# Side-chain requirements of a minibinder against PurS

An asparagine offers its polar amide amid the largely hydrophobic residues of a loop in PurS, a subunit of phosphoribosylformylglycinamidine synthase from Synergistales. This loop and its surroundings are the target of a 94-residue helical minibinder. Every structure and outcome described here is computed, and none has been measured.

Target sequence: MLRHVHVFVQLKEGVLDIQGKTVANSLVSLGHDSLGSAKVGKYIQLWIEADSAAGARKEAEQMCDDLLVNPIIEQYRIEVEGE

Starting binder sequence: SGEEIAGVLALMQEQLDSFVLSVMVLIEEFGLEDAPGADVDMEMPADELLAKARAVFGGASPEARAIYEKQERRYLRIMPALERNLAELQRENQ

The two are predicted to dock like this:
Amino acid sequence: MLRHVHVFVQLKEGVLDIQGKTVANSLVSLGHDSLGSAKVGKYIQLWIEADSAAGARKEAEQMCDDLLVNPIIEQYRIEVEGE
Amino acid sequence: SGEEIAGVLALMQEQLDSFVLSVMVLIEEFGLEDAPGADVDMEMPADELLAKARAVFGGASPEARAIYEKQERRYLRIMPALERNLAELQRENQ
């Protein structure tokens, strides 16, 4: 059964977020003077063949470790549909 | 397709940027800013980055070196896989 998995990746606190700084500066230039800062992350959807939501979660965690997340600079959370 | 090629190129750039940024974070965390080679930046070519990072962490504590070497192994595992994907897509696009 293909299980729909949501992966939310963001930079850890204190890590330089060049894209977030660029977005924030651009929004202030467009008139959003109340904006203090912005952070830009990644949202990745996976469709994983698994017999259980727990099995899909474990495999998604391995995919994060293998490619999707650099643990020195990033953190993540996973949501599995129907869990 | 040209869009698929562009996608792999973007992912390769993202992995290089991620690696550079992780090196910069580790230099700061372990107080290595004064080590020879610590002047790494986001615009540096991969070969130069690897040489500089190895010089910095080769003289660092065993803890700092082990953490760095894990990061380097990650990068050197991922990048060749993406290069093979790119080469395959380029052949298919001809």

In the starting model, the binder's Ser18, in helix 1, and Gln71, in helix 3, hydrogen-bond to that asparagine, target Asn70. Helix 1 also covers target Val15, Ile72 and Ile73 and reaches target Lys42, while helix 3 follows the target from Asp66 to Ile72. Each step edits the reference, the best binder so far, and edits are carried forward only when they improve on it.

## The helices around the asparagine loop

The first step puts glutamate in place of Leu21, alanine in place of Leu26 and valine in place of Ile78, and is predicted to be strongly deleterious. In the reference, Leu21 lies against target Val15 and Ile73, Leu26 against target Ile72 and Ile78 against target Leu67. The variant cannot be placed reliably, plausibly because it brings charge to a nonpolar patch while shrinking other hydrophobic side chains.

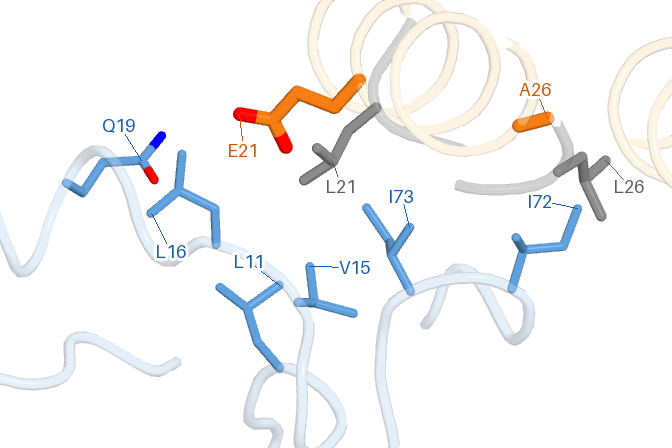
Glutamate in place of Leu21 and alanine in place of Leu26 near target Val15, Ile72 and Ile73, with old side chains gray, new ones orange and target residues blue. Each close-up shows one of several predicted models, with close polar atoms joined by dashes; some don't hold up in repeat predictions, and the text doesn't count them.

Isoleucine in place of Val25 is predicted to be deleterious. This helix 1 side chain trades target Ile72 for target Val15 and Ile73, and binder Ser22 gains a hydrogen bond to target Asn70. The extra methylene may disturb the fit, although the contacts offer no clear explanation.

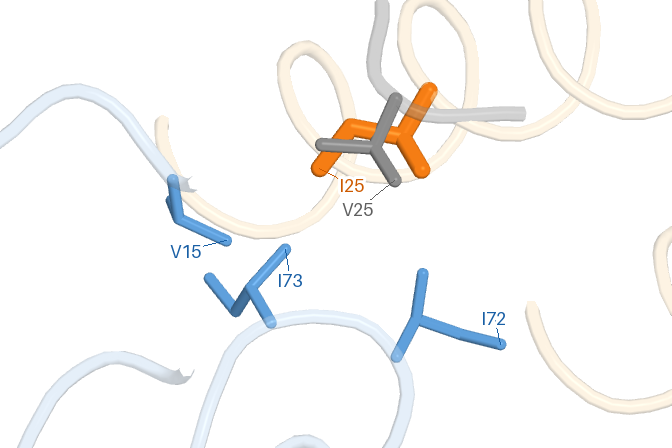
Isoleucine in place of Val25, with target Val15, Ile72 and Ile73.

With leucine in place of Gln71, phenylalanine in place of Arg74 and lysine in place of Arg77, the predicted effect is strongly deleterious. The original helix 3 residues all form hydrogen bonds: Gln71 to target Asn70, Arg74 to the target backbone at Leu67 and Val69, and Arg77 to that at Asp66. No dependable complex emerges, perhaps because leucine and phenylalanine side chains cannot supply such bonds.

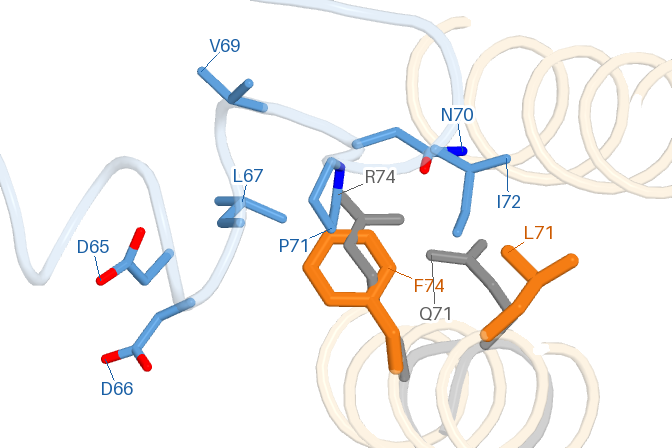
Phenylalanine in place of Arg74 and leucine in place of Gln71, with target Leu67, Val69, Asn70 and Ile72.

Glutamate in place of Ile78 is predicted to be deleterious. Isoleucine rests on target Leu67, whereas glutamate only grazes it, suggesting that a carboxylate is a poor partner for this leucine. Binder Ser22 and Met42 gain contacts with target Asn70 and Ile18, respectively, but Glu14 loses its salt bridge to target Lys42 and Arg77 its packing against target Asp66.

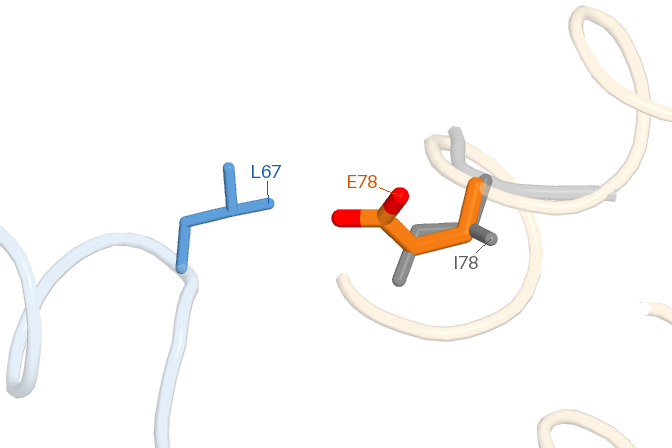
Glutamate in place of Ile78 beside target Leu67, with the old binder laid onto the new pose.

The next step combines arginine in place of Leu21, leucine in place of Arg74 and methionine in place of Ile78, with a strongly deleterious predicted result. The model finds no convincing arrangement. Charge beside target Val15 and Ile73, lost backbone hydrogen bonds and altered packing at target Leu67 could each contribute.

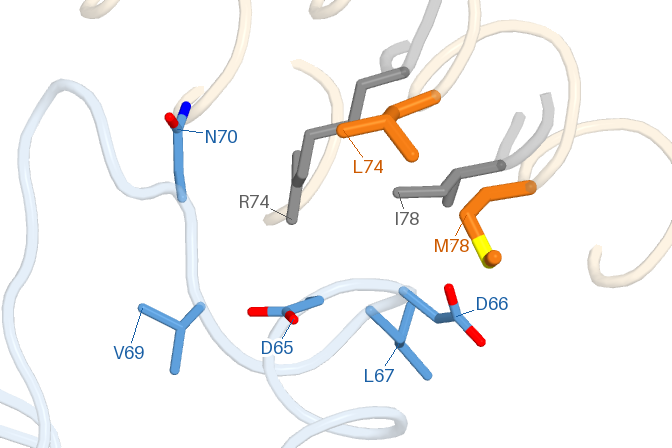
Leucine in place of Arg74 and methionine in place of Ile78, with target Leu67, Val69 and Asn70.

## Helix 1 opposite target Ile72

Phenylalanine in place of Ser22 is predicted to be strongly deleterious. Serine sits against target Ile72, and with the aromatic ring the binder's position becomes uncertain. There is probably too little room for it.

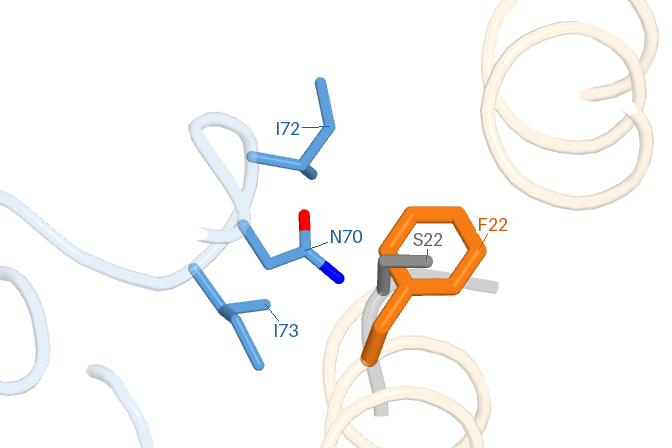
Phenylalanine in place of Ser22, with target Asn70, Ile72 and Ile73.

Alanine in place of Ser22 is predicted to be beneficial, and this design becomes the reference. Both residues contact target Ile72. A likely explanation is that alanine remains small while removing a hydroxyl, which is costly to bury against a hydrocarbon side chain.

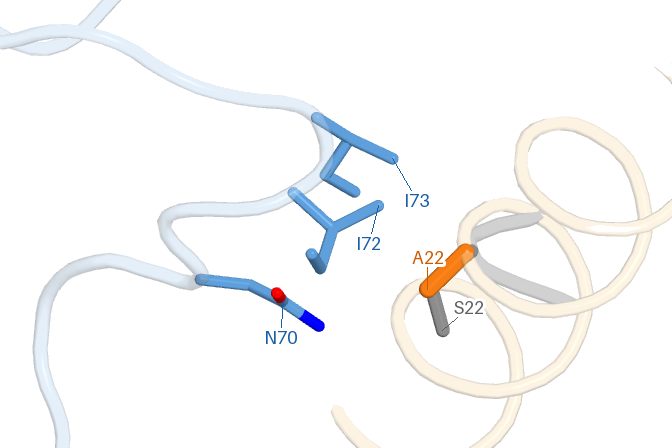
Alanine in place of Ser22, with target Asn70, Ile72 and Ile73.

## The loop contacts and the surrounding helix surfaces

Glutamine in place of Glu92 is predicted to be neutral, so the reference stands. Neither residue, at the end of helix 3, makes lasting contact with the target.

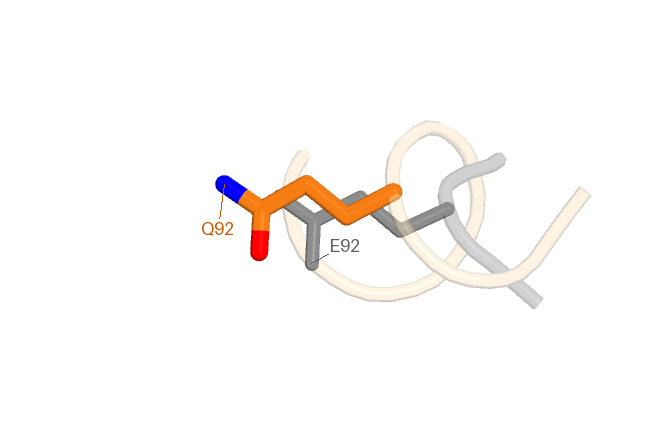
Glutamine in place of Glu92, with no target residue close enough to draw.

Glycine in place of Ser18, alanine in place of Leu26 and methionine in place of Gln71 are together predicted to be strongly deleterious. The edits remove the side chains that hydrogen-bond to target Asn70 and trim one that covers target Ile72, and no reliable pose remains. Glycine may also destabilize helix 1.

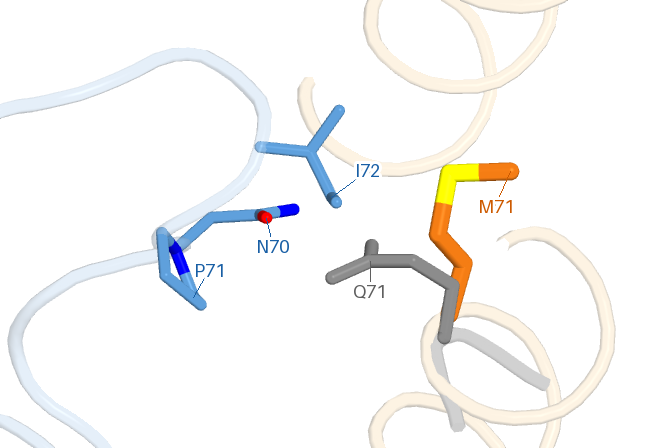
Methionine in place of Gln71, with target Asn70, Pro71 and Ile72.

For alanine in place of Lys70, the prediction is neutral. Although it adjoins binder Gln71, this position has no persistent target partner with either side chain.

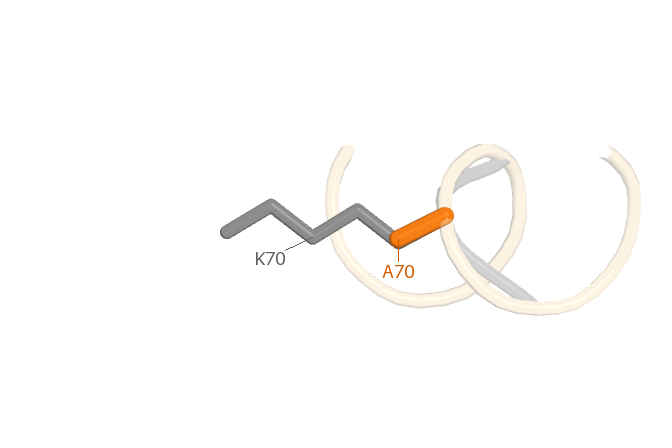
Alanine in place of Lys70, with no target residue near enough to show.

Phenylalanine in place of Leu26 is predicted to be deleterious. The ring still meets target Ile72, but binder Arg77 stops packing against target Asp66. Shape seems to matter here as well as hydrophobicity, since a rigid ring may seat the binder differently.

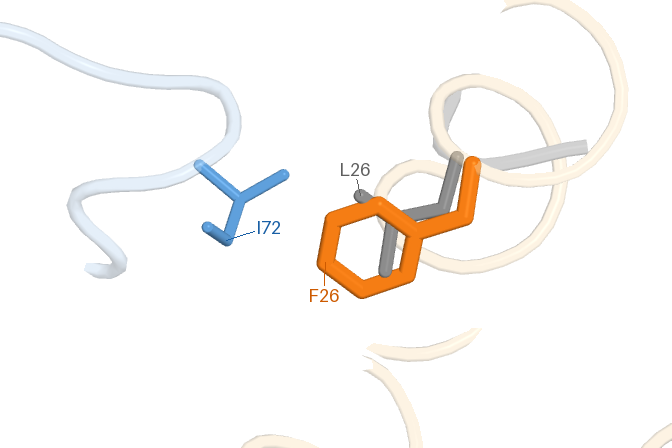
Phenylalanine in place of Leu26, with target Ile72.

A step with serine in place of Ala22, isoleucine in place of Ala55 and glutamate in place of Gln71 is predicted to be strongly deleterious. Binder positions 22 and 71 keep their contacts, and position 55, in helix 2, has no steady partner before or after. Ser18 gains a backbone hydrogen bond with target Asn70, while Arg77 loses its packing against target Asp66. These shifts hardly explain so large an effect, though the restored serine and a charge beside target Ile72 may contribute.

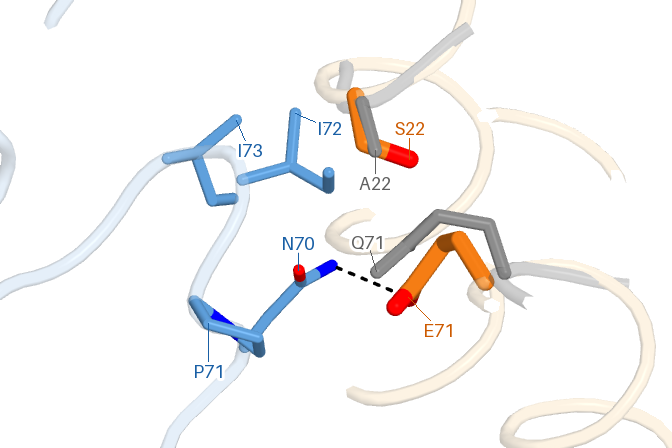
Glutamate in place of Gln71 and serine in place of Ala22, with target Asn70 through Ile73.

Lysine in place of Glu29 is predicted to be neutral. The charge reverses at a helix 1 position where neither side chain consistently engages the target.

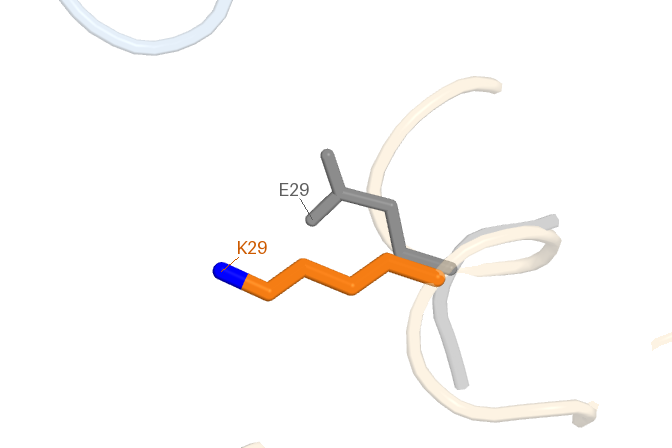
Lysine in place of Glu29, with no target residue within drawing range.

## Polar contacts with target Lys42 and Asn70

Combining leucine in place of Glu14, glutamine in place of Leu21 and lysine in place of Arg74 is predicted to be deleterious. The salt bridge to target Lys42 gives way to a glancing contact. Gln21 stays against target Ile73 and adds a hydrogen bond to the backbone of target Leu16. Lys74 bonds to the target backbone at Asp65 and Val69, giving up arginine's contacts with target Leu67 and Asn70. Ser18 loses its bond to target Asn70, and Arg77 its packing against target Asp66. The new bonds apparently do not compensate.

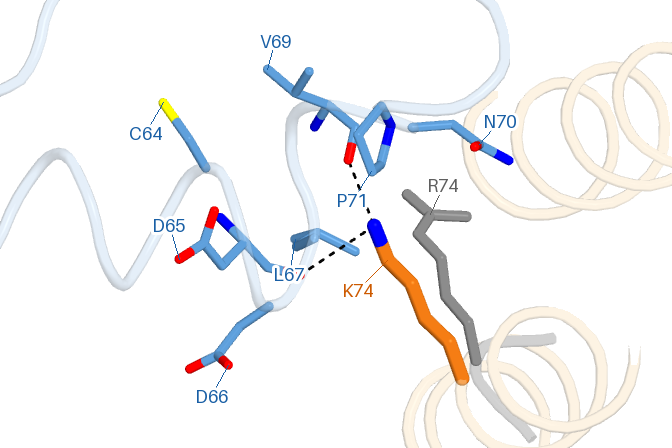
Lysine in place of Arg74, with target Asp65, Leu67, Val69 and Asn70.

Alanine in place of Gln71 has a deleterious predicted effect. It cannot hold glutamine's hydrogen bond to target Asn70 and scarcely reaches target Ile72. Binder Ser18 gains a backbone hydrogen bond with target Asn70, and Val25 picks up target Val15 and Ile73, but glutamine's combination of reach and polarity seems worth more.

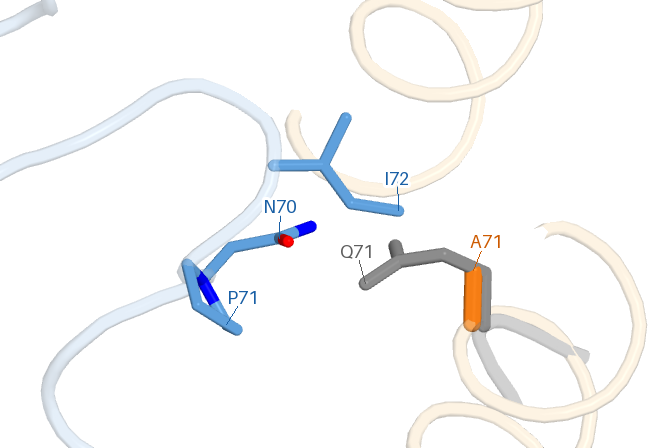
Alanine in place of Gln71, with target Asn70, Pro71 and Ile72.

Asparagine in place of Glu14, methionine in place of Leu26 and glutamate in place of Ile78 are jointly predicted to be strongly deleterious. Asn14 loses touch with target Lys42, while Met26 and Glu78 still meet target Ile72 and Leu67, respectively. Ser18 no longer bonds to target Asn70, nor does Arg77 pack against target Asp66. Glu78, unfavorable alone, probably accounts for part of the effect.

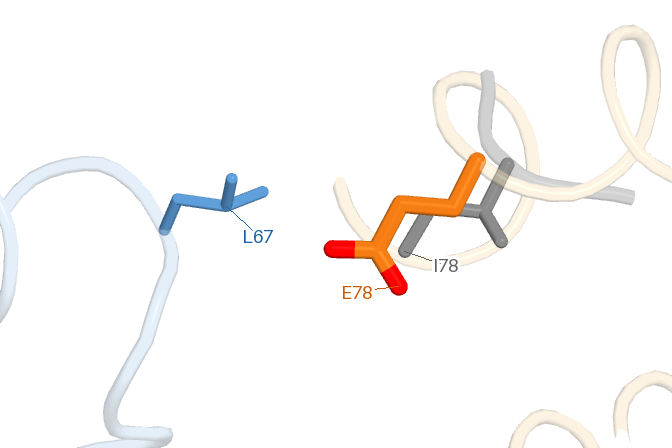
Glutamate in place of Ile78 near target Leu67, with the old binder superimposed on the new pose.

Glutamine in place of Glu14 is predicted to be neutral. Only a marginal contact with target Lys42 remains, which suggests that the salt bridge contributes little.

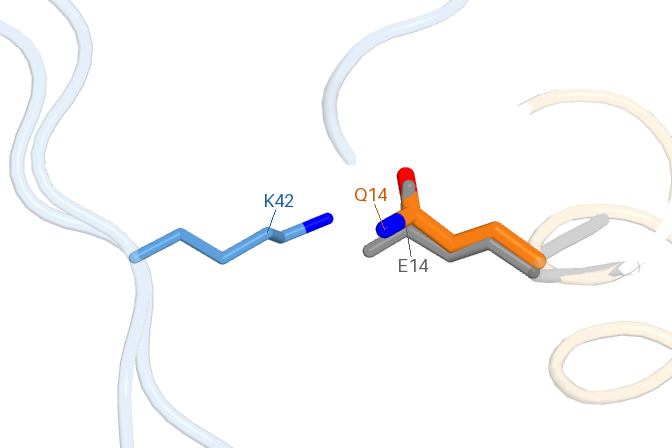
Glutamine in place of Glu14, with target Lys42.

## The target's isoleucines

For leucine in place of Ala22, the prediction is strongly deleterious. Alanine fits against target Ile72, but the leucine variant has no well-defined placement. Together with the phenylalanine result, this points to a size limit even for nonpolar residues.

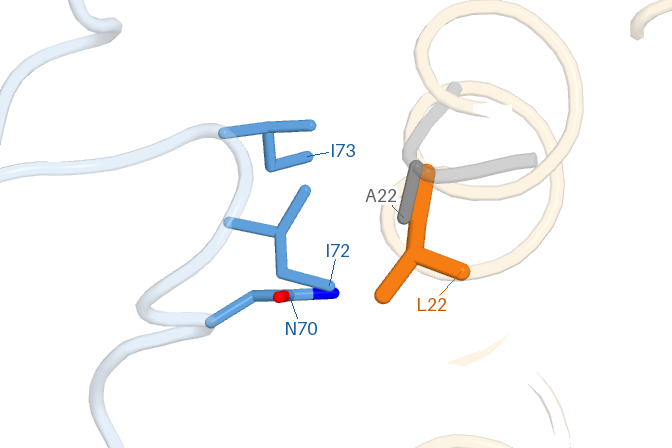
Leucine in place of Ala22, with target Asn70, Ile72 and Ile73.

Phenylalanine in place of Met42, alanine in place of Pro80 and histidine in place of Asn93 are together predicted to be beneficial, and all enter the reference. Where Met42 has no steady contact, Phe42 reaches from a binder loop onto target Ile18, and binder Val25 gains contact with target Val15. Positions 80 and 93, in helix 3, remain without stable target partners. The ring may extend the hydrophobic interface, and removing proline may steady the helix, but no variant separates these edits.

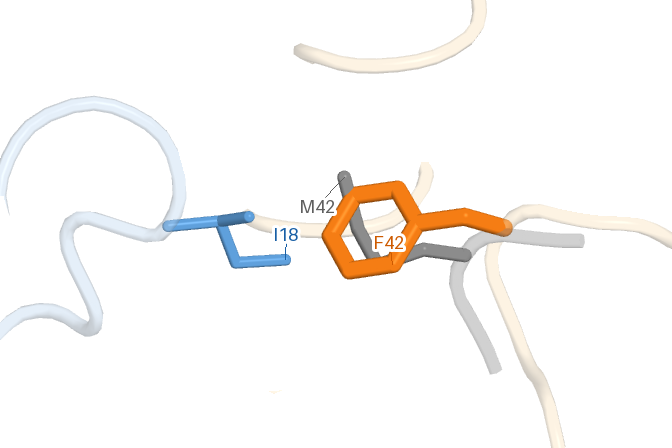
Phenylalanine in place of Met42, with target Ile18.

## The interface as a whole

The best design overall carries Ala22, Phe42, Ala80 and His93. It is predicted to improve on the start, and its interface is modelled with confidence.

Final binder sequence: SGEEIAGVLALMQEQLDSFVLAVMVLIEEFGLEDAPGADVDFEMPADELLAKARAVFGGASPEARAIYEKQERRYLRIMAALERNLAELQREHQ

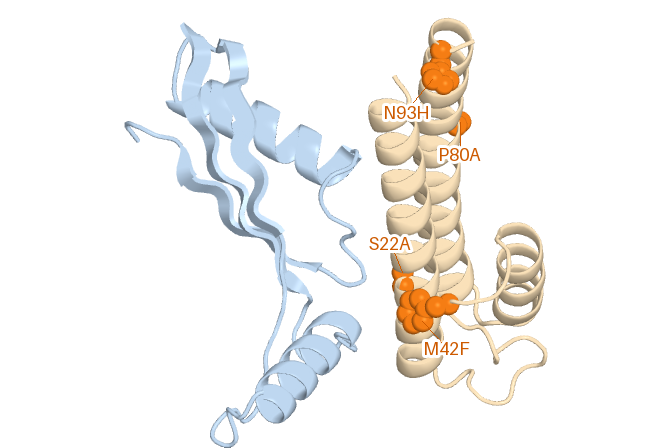
The final complex, with the target pale blue, the binder pale orange and side chains that differ from the start as orange spheres.

The predictions favor a binder that pairs hydrogen bonds with closely fitted hydrophobic packing. Its Ser18 and Gln71 give target Asn70 uncharged polar partners, while its Arg74 and Arg77 bond to the target backbone. Of these, only Gln71 is tested alone. Aliphatic Leu21, Val25 and Leu26 cover target Val15, Ile72 and Ile73, and Ile78 meets target Leu67. Binder position 22 does best with a small nonpolar residue, and an aromatic ring at 42 may add useful packing on target Ile18.

The predictions argue against bulk at binder position 22, isoleucine at 25, phenylalanine at 26, truncation at 71 and negative charge at 78, as well as combined edits that replace Leu21 or Arg74. Binder positions 14, 29, 70 and 92 tolerate the single edits tried there.